# Editing a nanobody against a DUF2249 domain protein

The target is a DUF2249 domain-containing protein from Dermatophilaceae, shown here as a sequence that may be one domain of it.

Target sequence: MPELDARAIDPQIRQAAVFGVLIGLPPGNAATIVTDESPDLVLSLIGGQFAGQYAIEADRPADDEWRTTFTRLA

The binder is a nanobody, numbered sequentially along the chain rather than by an antibody scheme.

Starting design: QVQLQESGGGLVQAGGSLRLSCAASGRTSGITSMAWFRQTPGKEREFVAAILWSSDITLYADSVKGRLTISRGNAKNTVSLQMNVLKPDDTAVYYCAARVYEGRRYTDYWGQGTQVTVSS

Predicted structure:
């Protein structure tokens, strides 16, 4: 499963990198995005444009590590 | 698990104002954000505004920025959408949505919608 560690990406391009991964994801495939904060902001930013297109699960294995997996549905 | 009830819709002349309200009930402890969307017949549902529950960060669609304001309501688990300088293009059914994080999964819940009609 491909993984993007957004914590390692310059904040000025981070949102574009995350959106690029999600847009490029074929139906039935999944990707994991790693962030230092909860994914709530990212989810709100994509919600209107990508509503209903992904199943979204998230884990927080460490204080500065959120792992959010997007599975493209259709 | 979460029920949403919108109110405040109606008919208003262009340039006028309306205030929409949405109350969430049920298992609301996992709400991470609440949002407003709108839909006109024959078009896909369009994002309007959101507020993040833990940070109070607000987000707006470009088409409504400066005219519409999302805020928490006075009642628990309530959001409002203050709509000013309304245009005929704002005519739509307005839906409230709540995003819930529970059991490692994000789930969206939707209200039934409230009609806003802006006459020219």
């Amino acid at each position: 499963m491909p993984e993007l560690d957004a914590r390692a990406i310059d904040p000025q391009i981070r949102q574009a990198a995350v959106f690029g991964v999600l847009i490029g994801l074929p139906p039935g495939n999944a990707a994991t995005i790693v962030t230092d904060e909860s994914p709530d902001l990212v989810l709100s930013l994509i919600g209107g444009q990508f509503a209903g297109q992904y199943a979204i699960e998230a884990d927080r294995p460490a204080d500065d590590e959120w792992r959010t997996t997007f599975t493209r549905l259709a | 698990q979460v029920q949403l009830q919108e109110s405040g819709g109606g008919l208003v002349q262009a340039g006028g104002s309306l205030r929409l309200s949405c109350a969430a009930s049920g298992r609301t402890s996992g709400i991470t954000s609440m949002a407003w969307f709108r839909q006109t017949p024959g078009k896909e549902r369009e994002f309007v505004a959101a507020i993040l529950w833990s940070s109070d960060i607000t987000l707006y669609a470009d088409s409504v920025k400066g005219r519409l304001t999302i805020s928490r309501g006075n009642a628990k688990n309530t959001v409002s959408l203050q709509m000013n300088v309304l245009k005929p293009d704002d005519t739509a059914v307005y839906y409230c949505a709540a995003r819930v994080y529970e059991g490692r999964r994000y789930t969206d819940y939707w209200g039934q919608g409230t009609q806003v009609t802006v006459s020219s």

Nothing here was tested at the bench: the structures, and every effect on binding, are a model's predictions.

In its modelled pose, the starting nanobody sat on a helical stretch of the target running from Pro39 to Gln49 and on the strand from Ile56 to Asp59. From CDR1, the binder's Thr32 rested against the target's Asp40. From CDR2, Leu52 covered Asp40 and Leu41, while Leu59 nestled among Leu41, Ser44 and Leu45. Framework residue Phe47 lay against Gly48.

CDR3 did much of the remaining work. Arg99 touched Leu43 and hydrogen-bonded to its backbone. Tyr101 did the same at Ala58 and also met Trp66. Arg104 formed a salt bridge with Asp59, and Arg105 formed one with Glu57. Tyr106 reached Pro39, Leu43 and Ile56, with a hydrogen bond to Asp40. The backbones of Arg104 and Tyr106 paired with those of Ala58 and Ile56.

Each mutant below was compared with the parent sequence, meaning the best design so far. Its replacements were carried forward only if its predicted binding was better.

## p.Ser33Asn, p.Leu52Arg and p.Tyr106Val

Carrying p.Ser33Asn, p.Leu52Arg and p.Tyr106Val, the binder was predicted to attach to the target far less firmly, so the parent sequence stayed as it was. Ser33 had only brushed the target's Ser44, but Leu52 and Tyr106 were both well engaged. The model found no pose for the mutant that it could trust, so the new contacts are unknown. One plausible factor is that valine lacks tyrosine's ring and hydroxyl, and so could not replace the side-chain hydrogen bond to Asp40.

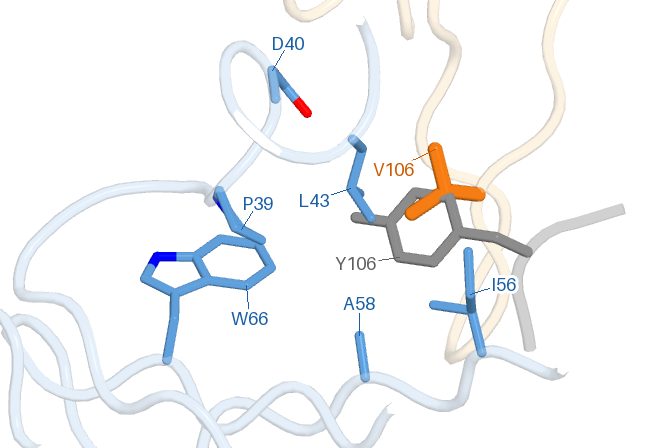
Close-up of p.Tyr106Val, with the old side chain in gray, the new one in orange and target residues including Pro39, Asp40, Leu43 and Ile56 in blue. Each close-up shows one of several predicted models, with close polar atoms joined by dashes; the text counts only contacts that most of the models share.

## p.Leu52Met, p.Leu59Thr and p.Arg104Ile

When the binder was edited by p.Leu52Met, p.Leu59Thr and p.Arg104Ile, it was predicted to bind the target far less strongly. All three were set aside. In the parent sequence, the two CDR2 leucines covered the target's helix, while Arg104 in CDR3 paired with Asp59. No reliable arrangement emerged for the mutant. Isoleucine carries no charge to offer Asp59, which may have contributed, though the three effects cannot be separated.

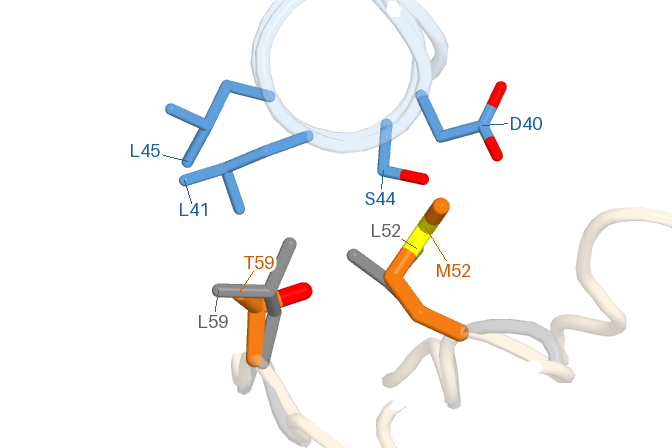
Close-up of p.Leu59Thr and p.Leu52Met laid onto the parent's pose, with the target's Asp40, Leu41, Ser44 and Leu45.

## p.Arg99Leu and p.Asp108Thr

Per the model, p.Arg99Leu and p.Asp108Thr together would greatly impair recognition of the target, and neither was kept. Both sit in CDR3. Arg99 had touched the target's Leu43 and hydrogen-bonded to its backbone, whereas Asp108 had no lasting contact. The mutant's pose was too uncertain to read, and the parent's contacts do not explain so large a predicted loss.

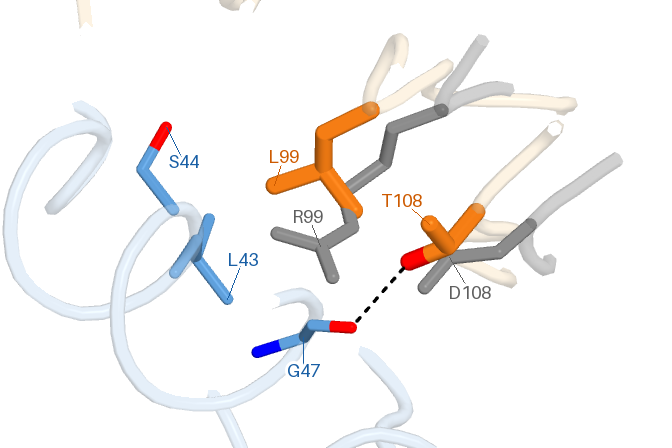
Close-up of p.Arg99Leu and p.Asp108Thr, with the target's Leu43, Ser44 and Gly47.

## p.Ser33Gln and p.Arg105Ser

The p.Ser33Gln and p.Arg105Ser variant showed much poorer predicted binding, leaving the parent sequence unchanged. Ser33, in CDR1, made only a glancing contact with the target's Ser44, while Arg105, in CDR3, held a salt bridge with Glu57. What replaced these contacts could not be modelled with confidence. Glutamine is considerably bulkier than serine and may have crowded this spot, but the pair was never split.

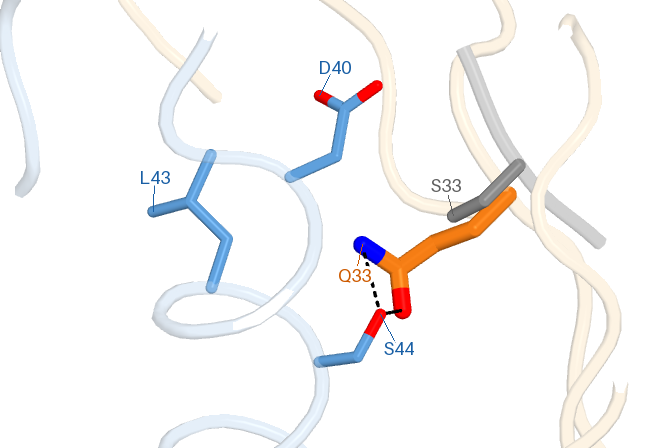
Close-up of p.Ser33Gln, with the target's Asp40, Leu43 and Ser44.

## p.Ile57Arg and p.Arg99Leu

With p.Ile57Arg and p.Arg99Leu introduced, the predicted affinity of the binder for the target rose, and both became part of the parent sequence. Ile57, in CDR2, had merely grazed the target's Leu41; Arg57 formed a salt bridge with Glu37. In CDR3, Leu99 gave up the old hydrogen bond but lay against Asp40 and Leu43. Ser33 also gained a hydrogen bond to Ser44.

The new pairing of opposite charges at Glu37 is a likely contributor. p.Arg99Leu had already appeared in a mutant predicted to be far weaker, so its value seems to depend on its company.

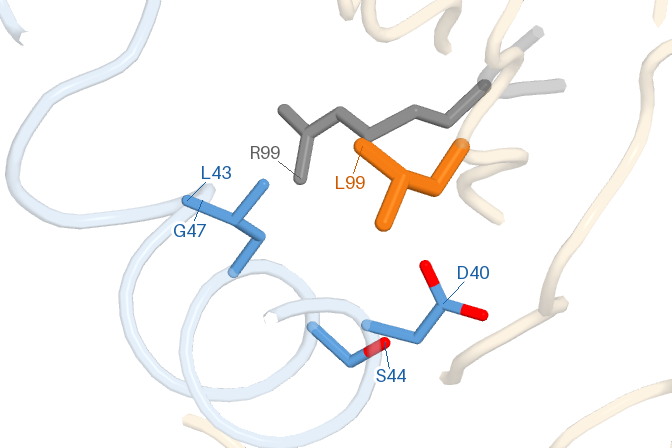
Close-up of p.Arg99Leu, with the target's Asp40, Leu43, Ser44 and Gly47.

## p.Leu52Arg and p.Leu99Asn

Carrying p.Leu52Arg and p.Leu99Asn, the binder was expected to attach to the target far less firmly, and both were dropped. Leu52 had been covering the target's Asp40 and Leu41, and the newly installed Leu99 lay against Asp40 and Leu43. No trustworthy pose showed where the new side chains went. Both changes put a polar group where a greasy one had met a leucine, which may have cost favorable burial.

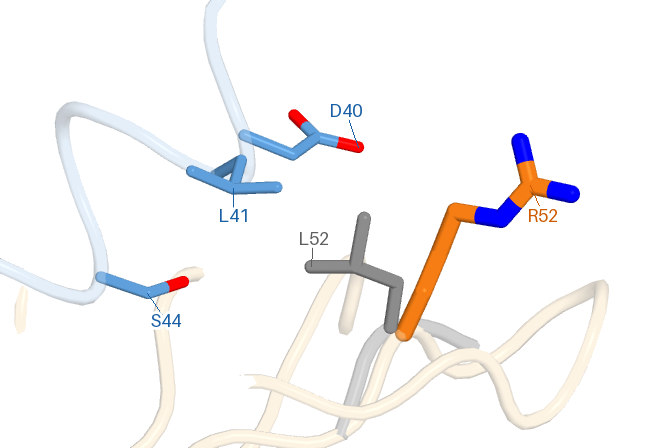
Close-up of p.Leu52Arg laid onto the parent's pose, with the target's Asp40, Leu41 and Ser44.

## p.Leu52Phe and p.Asp108Tyr

When edited by p.Leu52Phe and p.Asp108Tyr, the binder was predicted to bind the target far less strongly, so the parent sequence held. Leu52 kept its place over the target's Asp40 and Leu41, and Asp108 now came just within reach of Gly47 and Ala51. The mutant itself gave no dependable contacts. Both new side chains are large and aromatic, and crowding is a possible reason, at either position or both.

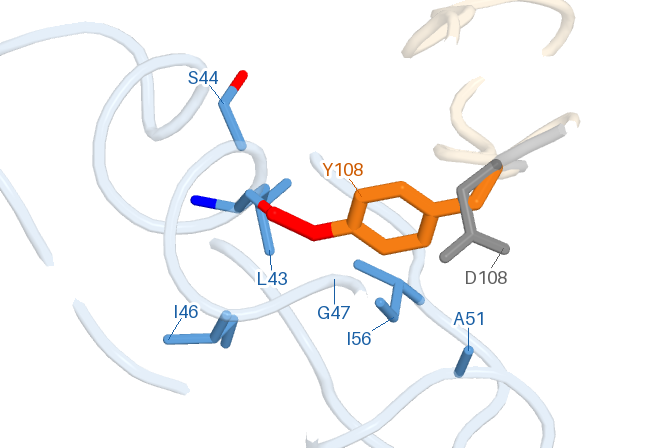
Close-up of p.Asp108Tyr, with target residues including Leu43, Gly47, Ala51 and Ile56.

## p.Thr32Ile and p.Arg104Glu

Per the model, p.Thr32Ile and p.Arg104Glu would severely impair recognition of the target, and they were not carried forward. Thr32, in CDR1, rested against the target's Asp40. Arg104, in CDR3, now formed salt bridges with both Glu57 and Asp59. The model could not place the mutant securely. Glutamate would set a negative charge beside two others, so repulsion is a reasonable inference, although the effect of Ile32 remains unknown.

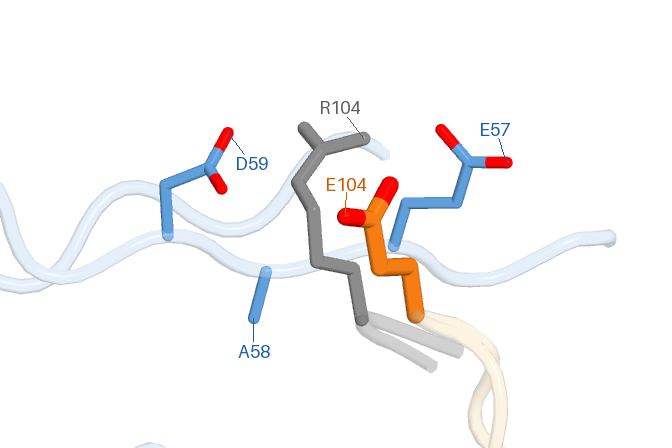
Close-up of p.Arg104Glu laid onto the parent's pose, with the target's Glu57, Ala58 and Asp59.

## p.Leu99His and p.Arg105Tyr

The p.Leu99His and p.Arg105Tyr variant showed far poorer predicted binding, and the parent sequence kept its leucine and arginine. These CDR3 residues served different parts of the target: Leu99 met Asp40 and Leu43, while Arg105 paired with Glu57. No clear picture of the mutant's interface was available. Histidine is more polar than leucine and may suit the contact with Leu43 less well, but Tyr105 could equally have been responsible.

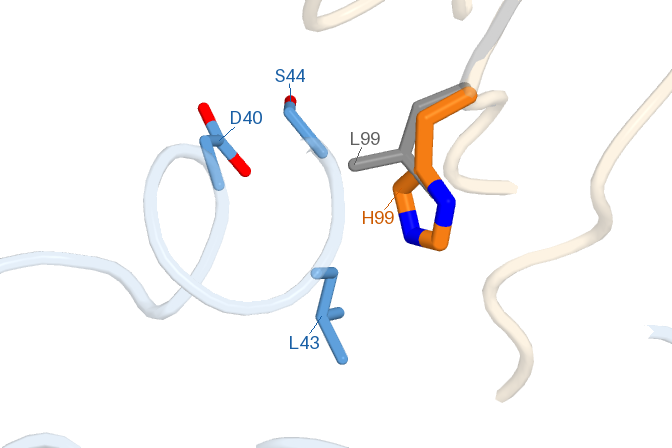
Close-up of p.Leu99His laid onto the parent's pose, with the target's Asp40, Leu43 and Ser44.

## p.Thr32His and p.Leu59Tyr

With p.Thr32His and p.Leu59Tyr introduced, the predicted affinity of the binder for the target fell sharply. Neither was retained. Thr32 had been in contact with the target's Asp40, and Leu59, in CDR2, had sat against Leu41 and Leu45. The mutant's own contacts could not be resolved. Tyrosine is larger than leucine and carries a polar hydroxyl, so it may have fitted poorly against those two leucines.

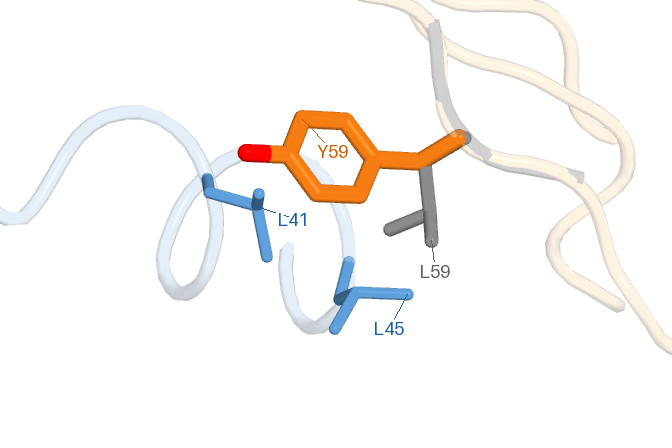
Close-up of p.Leu59Tyr laid onto the parent's pose, with the target's Leu41 and Leu45.

## p.Leu99Thr and p.Tyr106Gly

Carrying p.Leu99Thr and p.Tyr106Gly, the binder was predicted to attach to the target much less firmly, and the parent sequence was left alone. Leu99 touched the target's Asp40 and Leu43. Tyr106 covered Pro39, Leu43, Ile56 and Ala58 and hydrogen-bonded to Asp40. The model offered no settled pose in return. Glycine has no side chain with which to replace any of tyrosine's contacts, a probable part of the loss.

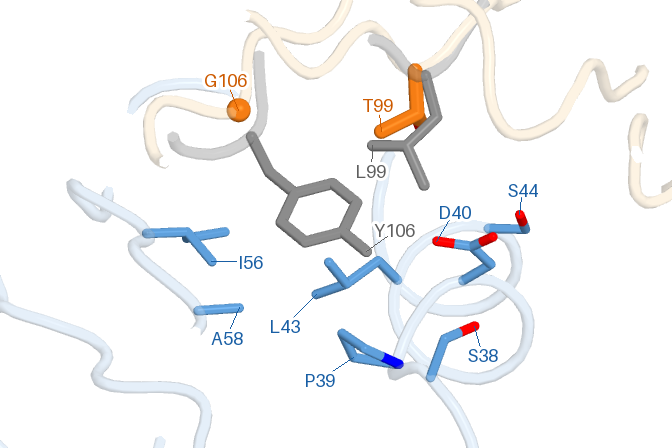
Close-up of p.Tyr106Gly and p.Leu99Thr laid onto the parent's pose, with target residues including Pro39, Asp40, Leu43 and Ile56.

## p.Ser55Asp, p.Asp56Gly and p.Arg57Thr

When edited by p.Ser55Asp, p.Asp56Gly and p.Arg57Thr, the binder was predicted to bind the target far less strongly, so all three CDR2 changes were discarded. Here the mutant's contacts could be read. Positions 55 and 56 had no lasting contact before or after. Arg57 had held a salt bridge with the target's Glu37, and Thr57 made no steady contact at all. Losing that charge pairing is the most visible candidate cause. Framework residue Phe37 also let go of Gly47.

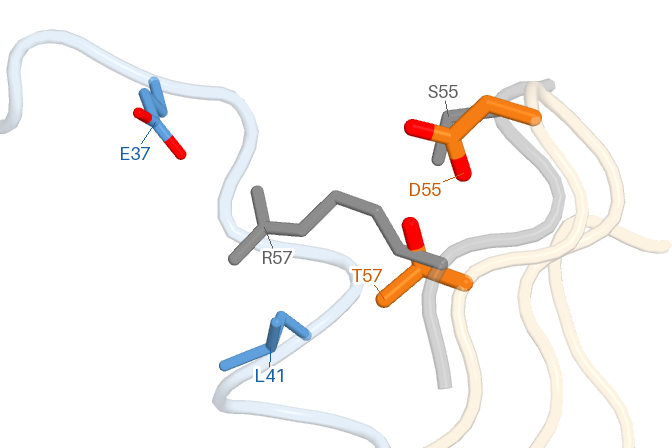
Close-up of p.Arg57Thr and p.Ser55Asp, with the target's Glu37 and Leu41.

## p.Leu59Asn and p.Tyr106Glu

Per the model, p.Leu59Asn and p.Tyr106Glu would strongly impair recognition of the target, and the parent sequence went on without them. Leu59 sat against the target's Leu41 and Leu45, and Tyr106 combined broad contact with a hydrogen bond to Asp40. The mutant's interface remained unresolved. Glu106 would bring a negative charge towards Asp40, a likely source of repulsion, but Asn59 may have done harm as well.

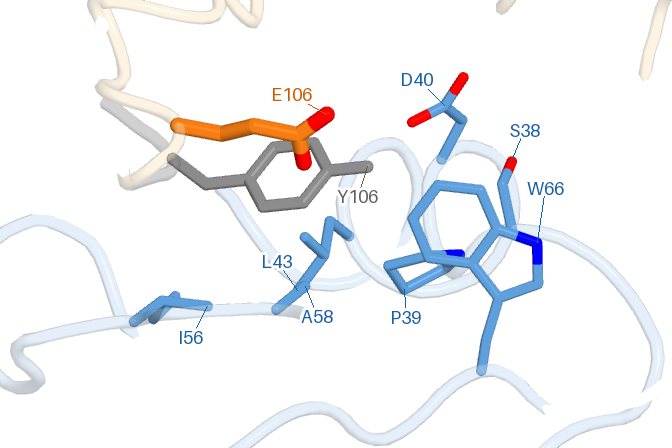
Close-up of p.Tyr106Glu laid onto the parent's pose, with target residues including Pro39, Asp40, Leu43 and Ile56.

## p.Arg104Asn and p.Arg105Ile

The p.Arg104Asn and p.Arg105Ile variant showed much poorer predicted binding, and both arginines stayed. In the parent sequence, Arg104 formed salt bridges with the target's Glu57 and Asp59, while Arg105 formed a second one with Glu57. No confident contacts could be assigned to the mutant. The pair of changes removed both positive charges facing Glu57 at once, which may be why the predicted loss was so large.

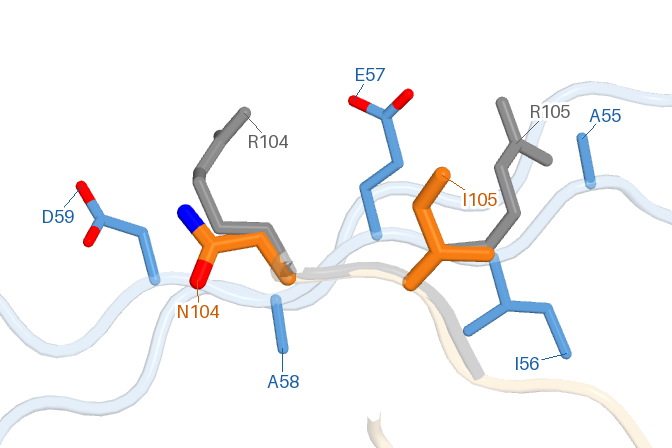
Close-up of p.Arg104Asn and p.Arg105Ile, with target residues including Ile56, Glu57, Ala58 and Asp59.

## p.Ser55Asp and p.Arg105Val

With p.Ser55Asp and p.Arg105Val introduced, the predicted affinity of the binder for the target rose, and both joined the parent sequence. Asp55, in CDR2, made no steady contact, just like the serine before it. In CDR3, Val105 lost the salt bridge with the target's Glu57 and only skimmed Ile56 and Glu57. Arg104 had also been paired with Glu57, which may have made the second arginine dispensable. The contacts do not show where the gain itself came from.

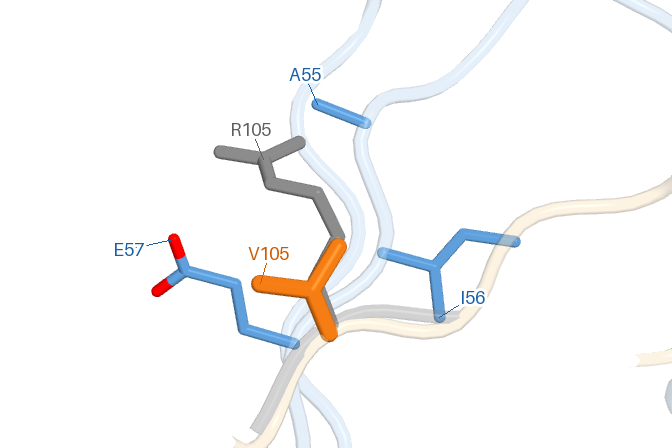
Close-up of p.Arg105Val, with the target's Ala55, Ile56 and Glu57.

## p.Ser29Asp, p.Thr107Asp and p.Asp108Thr

Carrying p.Ser29Asp, p.Thr107Asp and p.Asp108Thr, the binder was predicted to attach to the target more firmly, and the parent sequence took up all three. Neither position 29, in CDR1, nor position 107, in CDR3, had a steady contact before or after. Thr108 lost the faint touch that Asp108 had made on the target's Gly47 and Ala51, and framework residue Arg45 came away from Gly48. Nothing in these contacts accounts for the predicted improvement.

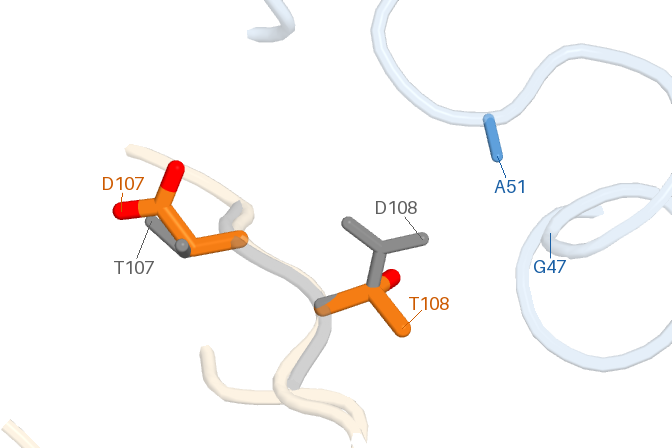
Close-up of p.Asp108Thr and p.Thr107Asp, with the target's Gly47 and Ala51.

## p.Arg57Ser and p.Tyr101His

When edited by p.Arg57Ser and p.Tyr101His, the binder was predicted to bind the target far less strongly, and neither change was kept. Arg57 had held its salt bridge with the target's Glu37. Tyr101, in CDR3, touched Ala58 and Trp66 and hydrogen-bonded to the backbone of Ala58. The mutant's pose was not dependable. Serine cannot restore the charge pairing with Glu37, a plausible contributor, while the share owed to His101 is unclear.

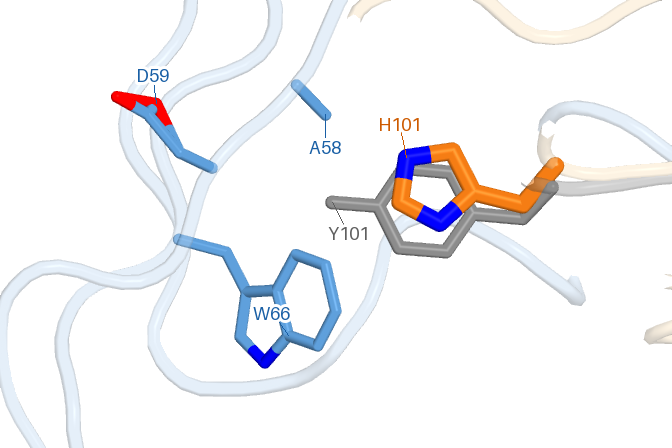
Close-up of p.Tyr101His laid onto the parent's pose, with the target's Ala58, Asp59 and Trp66.

## p.Thr32Lys, p.Trp53Leu and p.Tyr101Arg

Per the model, p.Thr32Lys, p.Trp53Leu and p.Tyr101Arg would probably enhance recognition of the target, and all three entered the parent sequence. Lys32 still rested against the target's Asp40, where its positive charge may be welcome. Position 53, in CDR2, had no steady contact either way. Arg101 gave up tyrosine's contacts with Ala58 and Trp66 but kept the hydrogen bond to the backbone of Ala58. Elsewhere, Ser33 gained a hydrogen bond to the backbone of Asp40, while Leu52 lost its hold on Leu41.

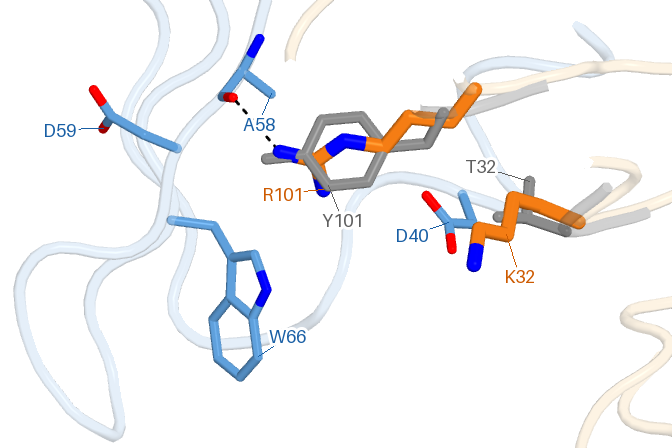
Close-up of p.Tyr101Arg and p.Thr32Lys, with the target's Asp40, Ala58, Asp59 and Trp66.

## p.Leu59His, p.Tyr106Trp and p.Thr108Asn

The p.Leu59His, p.Tyr106Trp and p.Thr108Asn variant showed far poorer predicted binding, so the parent sequence remained in place. Yet His59 still met the target's Leu41 and Leu45, and Trp106 kept both of tyrosine's hydrogen bonds and most of its contacts. Asn108 touched the target only lightly, as Thr108 had. The visible losses lay elsewhere: Ser33 no longer hydrogen-bonded to the backbone of Asp40, nor Arg101 to that of Ala58. Those may matter, but they hardly explain the full drop.

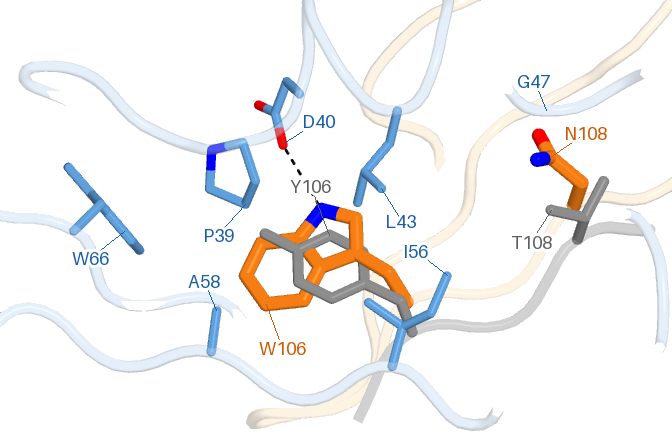
Close-up of p.Tyr106Trp and p.Thr108Asn, with target residues including Pro39, Asp40, Leu43 and Gly47.

## The final design

The best design overall was the mutant that brought in p.Thr32Lys, p.Trp53Leu and p.Tyr101Arg on top of the earlier accepted replacements. Its predicted binding was far better than that of the starting design, and its modelled interface was confident.

Final design: QVQLQESGGGLVQAGGSLRLSCAASGRTDGIKSMAWFRQTPGKEREFVAAILLSDDRTLYADSVKGRLTISRGNAKNTVSLQMNVLKPDDTAVYYCAALVREGRVYDTYWGQGTQVTVSS

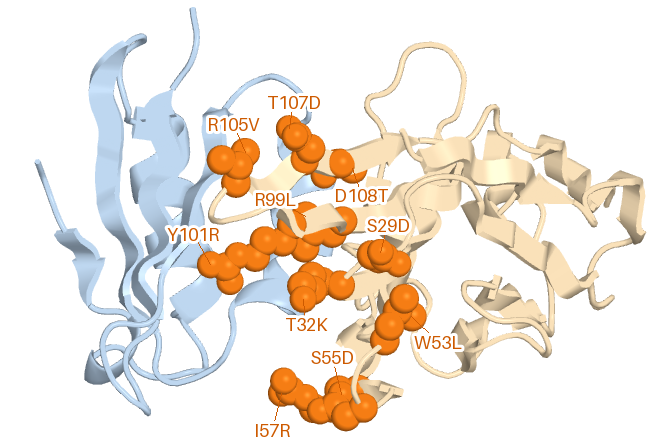
The whole final complex, with the target in pale blue, the binder in pale orange and the side chains that differ from the start as orange spheres.

## What this target wants from a binder

The predictions favor a greasy center with charged edges. Against the target's helix, they favor leucine at positions 52, 59 and 99. Every replacement tried at 52 and 59 came in a much weaker predicted mutant, as did asparagine, histidine and threonine at 99. These changes always had partners, so none is proven harmful alone, and Leu99 itself did well only in the company of Arg57.

Around the target's acidic residues, positive charge is favored: Arg57 facing Glu37, Arg104 facing Glu57 and Asp59, and perhaps Lys32 beside Asp40. Neutral side chains at 57, and neutral or acidic ones at 104, appeared only in mutants with large predicted losses. Position 105 is different: valine was accepted there while Arg104 remained.

Tyr106 is best left alone, since its ring and hydroxyl serve Asp40 and the surrounding greasy residues together. Even tryptophan, which kept most of those contacts, came in a mutant that fared badly. At 101, a side chain that hydrogen-bonds to the backbone of Ala58 is favored, and arginine served as well as tyrosine or better. Small Ser33 also looks worth keeping.

The things to avoid, then, are acidic groups facing Glu57, Asp59 or Asp40, and polar or oversized substitutes for the central leucines. Aspartate was accepted at positions 29, 55 and 107, which make no steady contact, but the model's contacts do not say why.